User: I want to learn what makes a binder better against one target, a transcriptional regulator of the HxlR family from Acidobacteriaceae (the sequence may be one domain of it).
Target sequence: MSDTGMRFKQSDKTFIPAIRSSQLAVEIFLQGKWRVHILWNLRHGPVRLGQLGRLIPGASKKVLAQHLRRLEADGIVVRKDMSDIVLHIEYELSSAYRHLVCGLLDRLSESGAIYLAKSGNHIEKG
Starting minibinder, 68 residues: PLSPRERRRARRIKRKLREFLDEVRAEAERNGGELPEVIRELVKIVDSVLAAFDANDEEVRRYFAALQ
How does the starting design sit?

Reply: As two helices joined by a loop, both lying on the target. On helix 1, the binder's Phe20 packs among the target's His99, Leu100, Gly103, Leu104 and Arg107, while Lys16 pairs with Glu110. In the loop, Pro36 rests on Ile76 and Tyr97. On helix 2, Glu37 forms salt bridges with Arg35 and Arg70, Val38 and Ile39 pack near Ile76, and Leu42 reaches Leu104. Keep in mind that the structures and the binding calls are all computed; nothing here has been measured.

User: Round one is on helix 2, where the binder's Val46 packs against the target's Leu104. What does Val46Ala do to binding?

Reply: It's predicted to strengthen binding, so Val46Ala becomes the current lead. The contacts don't show why: Ala46 only grazes Leu108. Perhaps the smaller side chain relieves some crowding, but that's an inference.

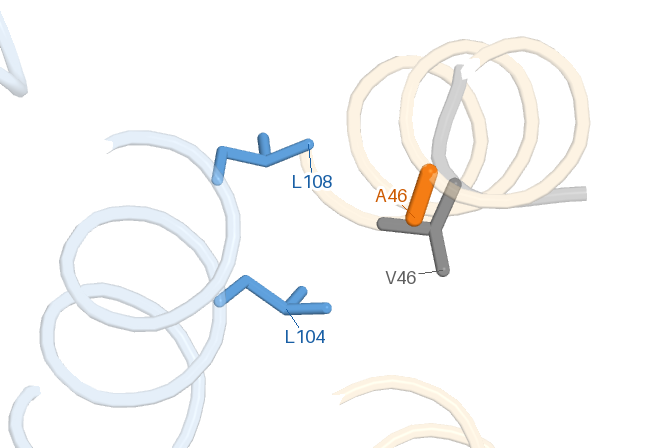
Val46Ala beside the target's Leu104 and Leu108, with the old side chain gray, the new one orange and the target blue. The close-ups each come from a single predicted structure, whose polar contacts are dashed; the text counts only contacts that most of the models share.

User: Next, two swaps on helix 1, where Ala10 lightly touches the target's Ile114 and Leu21 lightly touches Leu104. Quick sanity check on Ala10Gly + Leu21Phe: gain, loss, or wash?

Reply: Loss, and a large one by prediction. The current lead stays as it is. The model doesn't settle on a reliable placement for this variant, so there are no new contacts to interpret. Glycine does make helices more flexible, which may contribute, but the pair can't be separated.

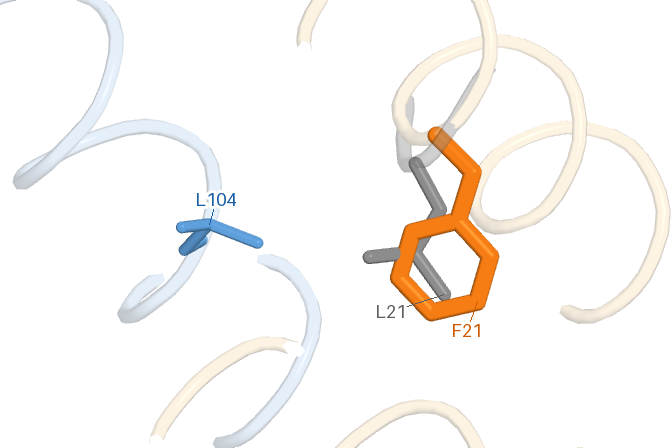
Leu21Phe near the target's Leu104, with the variant laid onto the earlier design's pose.

User: Now Lys16 on helix 1, which pairs with the target's Glu110 but also sits against the like-charged Arg107, and Glu41 on helix 2, which just brushes Lys33 and Val36. Up, down, or flat: binding after Lys16Glu + Glu41Asp?

Reply: Up, by prediction, and both swaps join the current lead. Asp41 now forms a salt bridge with the target's Arg35, a plausible source of the gain. Glu16, however, sits near Glu110, which has the same charge. The pose also shifts, and Ile13, Leu17 and Phe53 each lose a contact, so neither swap can claim the credit.

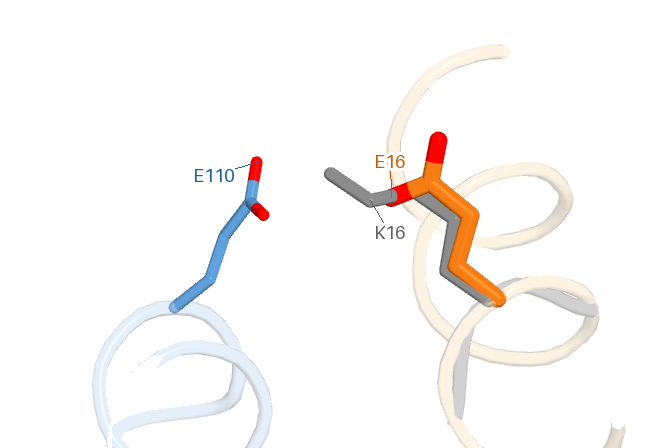
Lys16Glu near the target's Glu110, with the old binder laid onto the new pose.

User: Staying on helix 1: Ile13 packs on the target's Glu110 and Ser111, and Phe20 still fills its spot among His99, Leu100, Gly103, Leu104 and Arg107. Hey, Ile13His + Phe20Thr: good idea or bad idea for binding?

Reply: Bad idea; predicted binding drops, and the current lead stands. His13 actually gains contacts, including a hydrogen bond to Ser111. Thr20 keeps only Leu104 and Arg107, adding a hydrogen bond to the latter. The likely cost is the lost aromatic bulk at 20, though the swaps were made together.

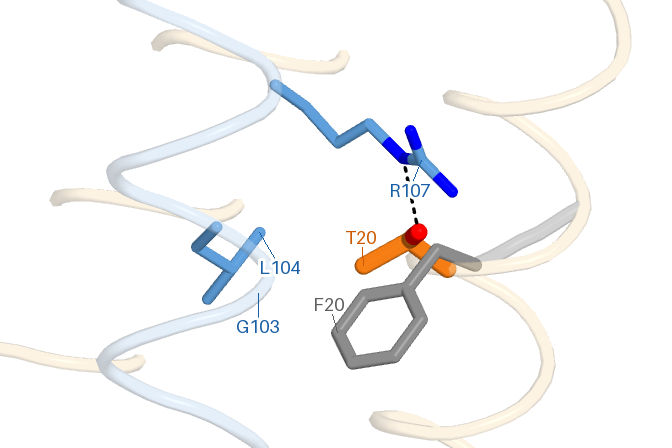
Phe20Thr near the target's Gly103, Leu104 and Arg107, with the old binder laid onto the new pose.

User: Over to helix 2, where neither Ser48 nor Tyr63 has a steady contact with the target. Is the Ser48Ala + Tyr63Phe variant predicted to be the better binder here?

Reply: No, predicted comparable, so the lead doesn't change. Ala48 now packs on the target's Ser21 and Phe63 on Phe29, and the shifted pose adds contacts from Ile13, Leu17 and Lys44. More touching doesn't bring a predicted gain, and the contacts don't say why.

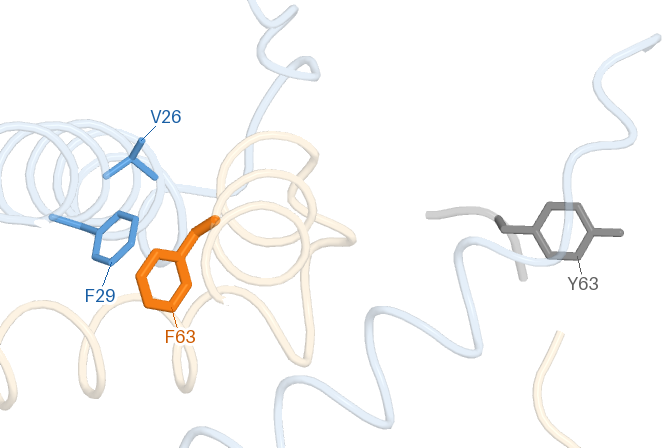
Tyr63Phe near the target's Val26 and Phe29, with the old binder laid onto the new pose.

User: Back to helix 1, where Ala10 has no steady contact in the current lead. What does Ala10Glu do to binding?

Reply: Nothing notable; binding is predicted to hold steady, and the lead is unchanged. Glu10 does pack on the target's Ile114 and form a salt bridge with Lys118. A plausible reading is that the new charge pair costs about as much to form as it returns.

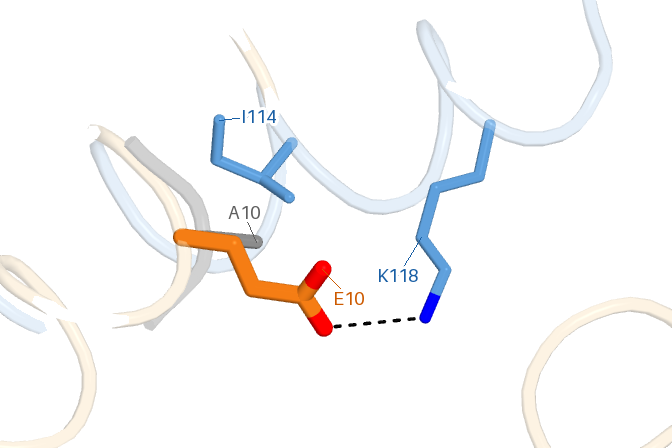
Ala10Glu near the target's Ile114 and Lys118, with the old binder laid onto the new pose.

User: One swap on each helix now. Glu23 lightly touches the target's His99, and Val49 skims Ser22, Leu108, Ser111 and Ala113. Quick sanity check on Glu23Lys + Val49Ile: gain, loss, or wash?

Reply: Loss, by prediction, and the current lead holds. Lys23 has no steady contact, while the larger Ile49 packs on Ala25 and Ser111. Arg9, Ile13 and Leu17 gain contacts too, so the contact picture doesn't explain the drop, and the two swaps can't be told apart.

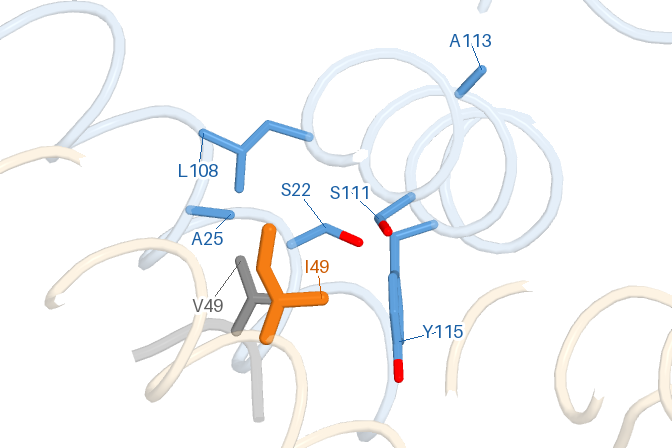
Val49Ile among the target's Ser22, Ala25, Leu108, Ser111, Ala113 and Tyr115.

User: Three swaps on helix 2. Val38 packs on the target's Leu39, Leu71 and Ile76, Phe53 lightly touches Ser111, and Asn56 has no steady contact. Up, down, or flat: binding after Val38Pro + Phe53Met + Asn56Ala?

Reply: Down, by prediction; the lead stays. Pro38 trades Leu39 for Arg35, Met53 packs on Tyr115, and Ala56 still touches nothing steadily. Contacts are reshuffled more than lost. Proline's rigid backbone may suit helix 2 poorly, but with three swaps at once that remains a guess.

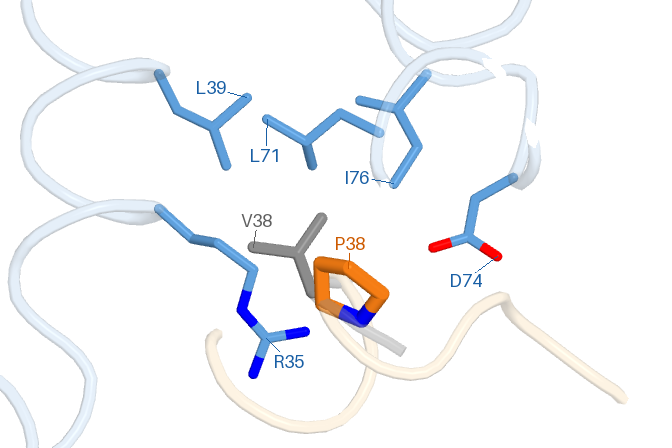
Val38Pro near the target's Arg35, Leu39, Leu71, Asp74 and Ile76.

User: A single swap at Phe20, still packed on the target's His99, Leu100, Gly103, Leu104 and Arg107. Hey, Phe20Tyr: good idea or bad idea for binding?

Reply: Bad idea; predicted binding falls a long way, and the lead is kept. Tyr20's side chain hydrogen-bonds to the backbone of His99 and Leu100 and still packs on the other three. Probably the added hydroxyl is a poor fit for a spot that favors a purely greasy ring, and the hydrogen bonds don't make up for it.

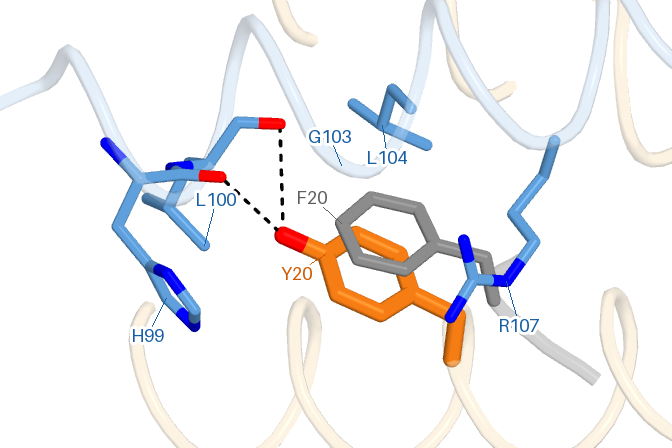
Phe20Tyr among the target's His99, Leu100, Gly103, Leu104 and Arg107.

User: Three charged residues next. Arg9 on helix 1 brushes the target's Glu110. On helix 2, Glu37 bridges to Arg35 and Arg70, though near Asp74, and Asp41 bridges to Arg35. Is the Arg9Phe + Glu37Arg + Asp41Glu variant predicted to be the better binder here?

Reply: No, predicted far worse, so the current lead survives. Phe9 packs on Ile114 and Glu41 keeps the bridge to Arg35, but Arg37 now faces Arg35 and Arg70. Repulsion there is the likeliest culprit, though the three swaps aren't tested apart.

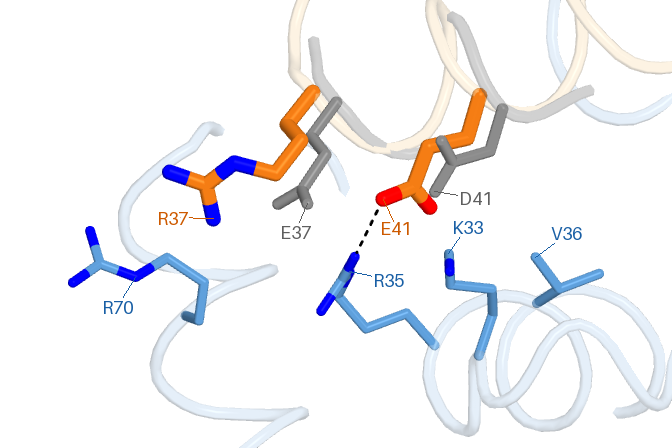
Glu37Arg and Asp41Glu near the target's Lys33, Arg35, Val36 and Arg70.

User: Ala10Glu returns, now with company on helix 2. Ala10 and Asn56 have no steady contacts, while Ile45 packs on the target's Phe29 and Leu108. What does Ala10Glu + Ile45Met + Asn56Leu do to binding?

Reply: It's predicted to strengthen binding, and all three swaps enter the current lead. Glu10 again pairs with Lys118, Met45 packs on Ile28 and Leu108, and Leu56 covers Tyr115, Lys118 and Ser119. Since Ala10Glu alone was flat on the same lead, the gain probably needs Met45, Leu56 or the combination; Leu56's new greasy contact is a reasonable candidate.

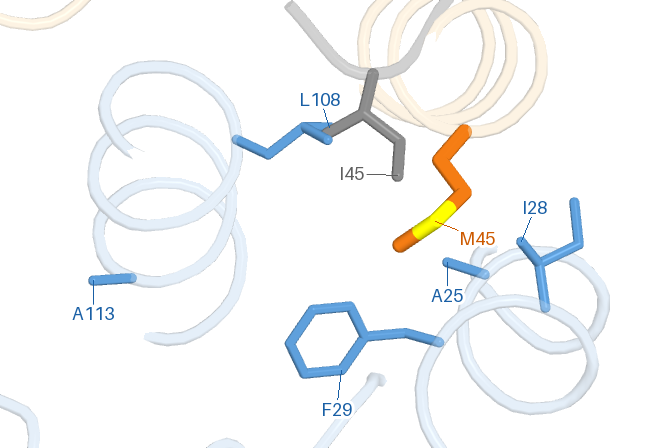
Ile45Met among the target's Ala25, Ile28, Phe29, Leu108 and Ala113.

User: Phe20 again, with its five target neighbors unchanged, plus Pro36 in the loop, which packs on the target's Ile76 and Tyr97. Quick sanity check on Phe20Leu + Pro36Gly: gain, loss, or wash?

Reply: Loss, a large one by prediction, and the lead remains. No trustworthy placement comes out, so there are no contacts to read. Leucine is greasy but lacks the aromatic ring, and glycine gives up proline's bulk and stiffness. Either could hurt; the pair doesn't say which.

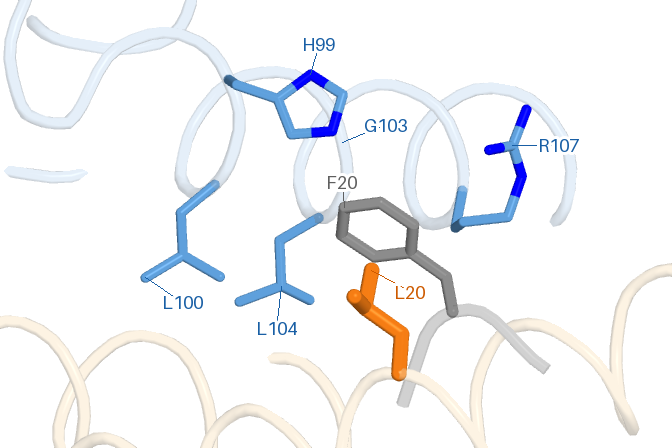
Phe20Leu near the target's His99, Leu100, Gly103, Leu104 and Arg107.

User: Pro36 once more, on Ile76 and Tyr97, together with Ile39 on helix 2, which packs on the target's Ile76. Up, down, or flat: binding after Pro36Lys + Ile39Leu?

Reply: Down, and far down, by prediction; the lead stands. Lys36 keeps both old contacts and adds a side-chain hydrogen bond to the backbone of Asp74, while Leu39 swaps Ile76 for Tyr97. Elsewhere, Arg12 loses its salt bridge to Glu110, and Ile13 and Ala46 lose packing. Those losses may matter more than the local gains.

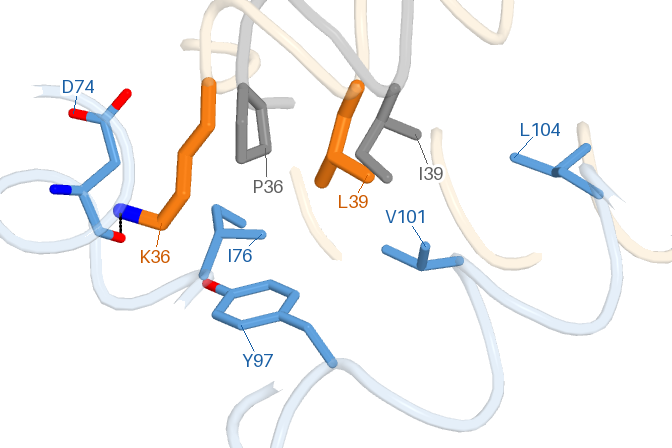
Pro36Lys and Ile39Leu near the target's Asp74, Ile76, Tyr97, Val101 and Leu104.

User: Two greasy residues on helix 2: Ile39, on the target's Ile76, and Met45, on Ile28 and Leu108. Hey, Ile39Val + Met45Phe: good idea or bad idea for binding?

Reply: Bad idea; binding is predicted to drop sharply, and the lead is untouched. The shorter Val39 only grazes Ile76, Val101 and Leu104, and Phe45 packs on Ala25 and Leu108 but leaves Ile28. Weaker packing at 39 is one likely factor, but the swaps come as a pair.

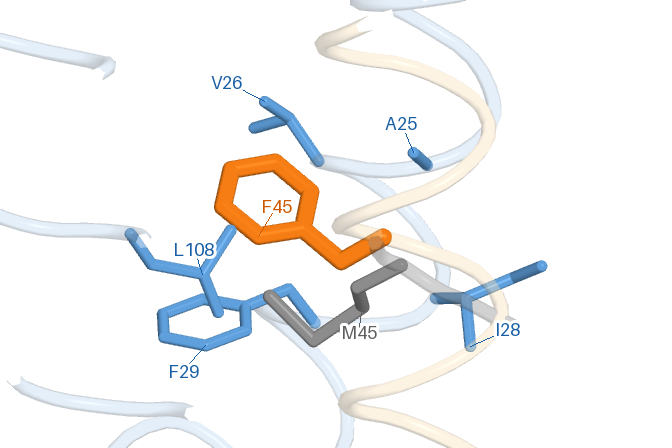
Met45Phe among the target's Ala25, Val26, Ile28, Phe29 and Leu108.

User: Tyr63 on helix 2, alone this time and still without a steady contact. Is the Tyr63Phe variant predicted to be the better binder here?

Reply: No, predicted worse, so the lead is retained. Phe63 has no steady contact either. The pose shifts and Met45 comes off the target's Ile28, but nothing at position 63 itself explains the drop.

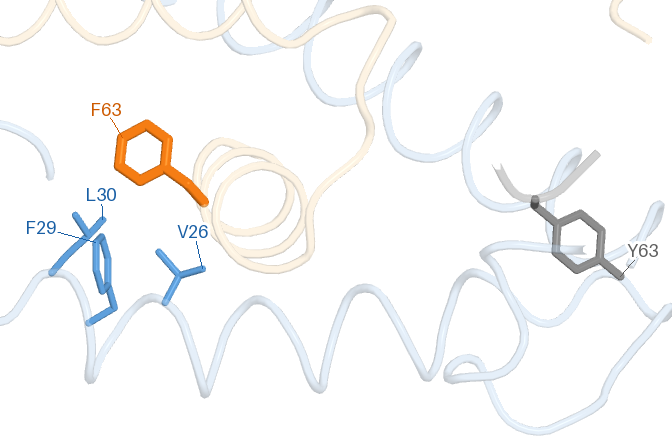
Tyr63Phe near the target's Val26, Phe29 and Leu30, with the old binder laid onto the new pose.

User: On helix 1, Glu27 lightly touches the target's Leu100. What does Glu27Lys do to binding?

Reply: Nothing notable; binding is predicted to hold steady, and the lead doesn't move. Lys27 packs more fully on Leu100 and Ile39 picks up Tyr97, while Met45 again loses Ile28. Gains and losses may simply cancel. It also suggests that losing Ile28 needn't be costly by itself.

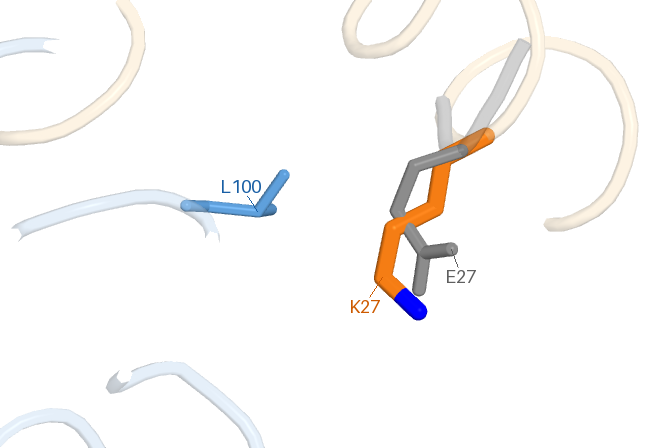
Glu27Lys beside the target's Leu100.

User: Both on helix 1: Phe20, in its usual place against His99, Leu100, Gly103, Leu104 and Arg107, and Glu27, grazing Leu100. Quick sanity check on Phe20Gln + Glu27Asp: gain, loss, or wash?

Reply: Loss, again a large one by prediction; the lead stays put. Gln20 drops His99 and Leu100, and Asp27 grazes Leu100 much as before. Arg9 and Arg12 also lose their salt bridges to Glu110, though Glu16 gains one to Arg107. Putting a polar chain where an aromatic ring sat is the likely problem.

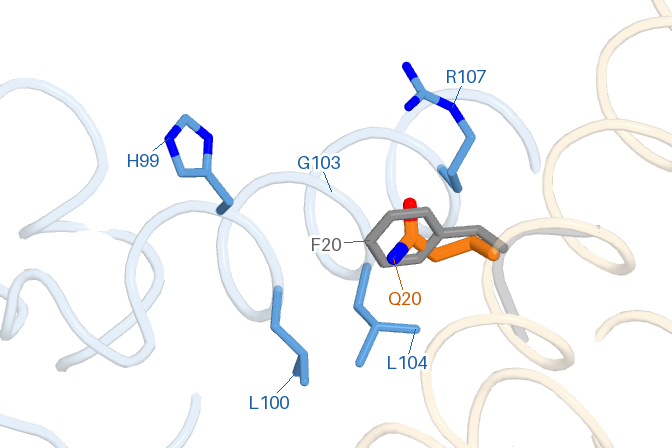
Phe20Gln among the target's His99, Leu100, Gly103, Leu104 and Arg107.

User: And Pro36 by itself, in the loop on the target's Ile76 and Tyr97. Up, down, or flat: binding after Pro36Asp?

Reply: Down, by a wide predicted margin, so the lead is kept. Asp36 still packs on Ile76 and hydrogen-bonds to Tyr97, but it sits close to the target's Asp74. Repulsion between the two acids is the likely reason.

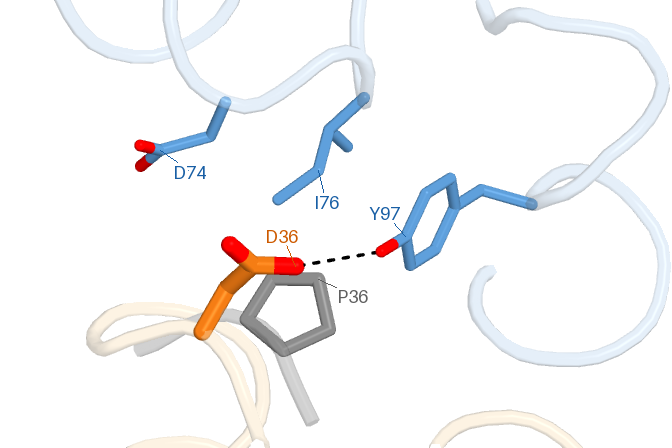
Pro36Asp near the target's Asp74, Ile76 and Tyr97.

User: So which design finishes on top?

Reply: The one carrying Ala10Glu, Lys16Glu, Glu41Asp, Ile45Met, Val46Ala and Asn56Leu, predicted to bind far better than the start.
Final design: PLSPRERRRERRIKRELREFLDEVRAEAERNGGELPEVIRDLVKMADSVLAAFDALDEEVRRYFAALQ

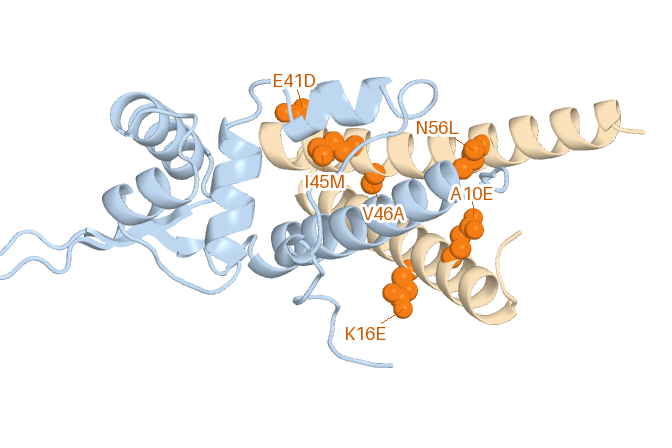
The whole final complex, target pale blue and binder pale orange, with the side chains that differ from the start as orange spheres.

User: What does this target want from a binder, then?

Reply: Above all, the predictions favor phenylalanine at binder position 20, against His99, Leu100, Gly103, Leu104 and Arg107. Tyrosine alone fares far worse, and threonine, leucine and glutamine all sit in losing combinations. In the loop, they favor proline at 36 on Ile76 and Tyr97: aspartate alone is far worse, and glycine and lysine fail in pairs.

On helix 2, acids suit the target's basic patch: Glu37 toward Arg35 and Arg70, and Asp41 toward Arg35. Avoid placing a positive charge at 37, though that evidence comes from a triple swap. Isoleucine at 39 looks preferable to leucine or valine, again from paired swaps. Methionine at 45, alanine at 46 and leucine at 56 belong to the favored design, with only Ala46 tested alone. Leu56 offers a greasy surface to Tyr115 and Lys118.

At the edges, Glu10 and Lys27 are tolerated without a clear gain alone, and Tyr63 is safer left in place, for reasons the contacts don't reveal. The broader lesson is that an extra hydrogen bond or contact doesn't guarantee better predicted binding. Shape and greasiness at 20 and 36, and matched charge at 37 and 41, look like the better guides.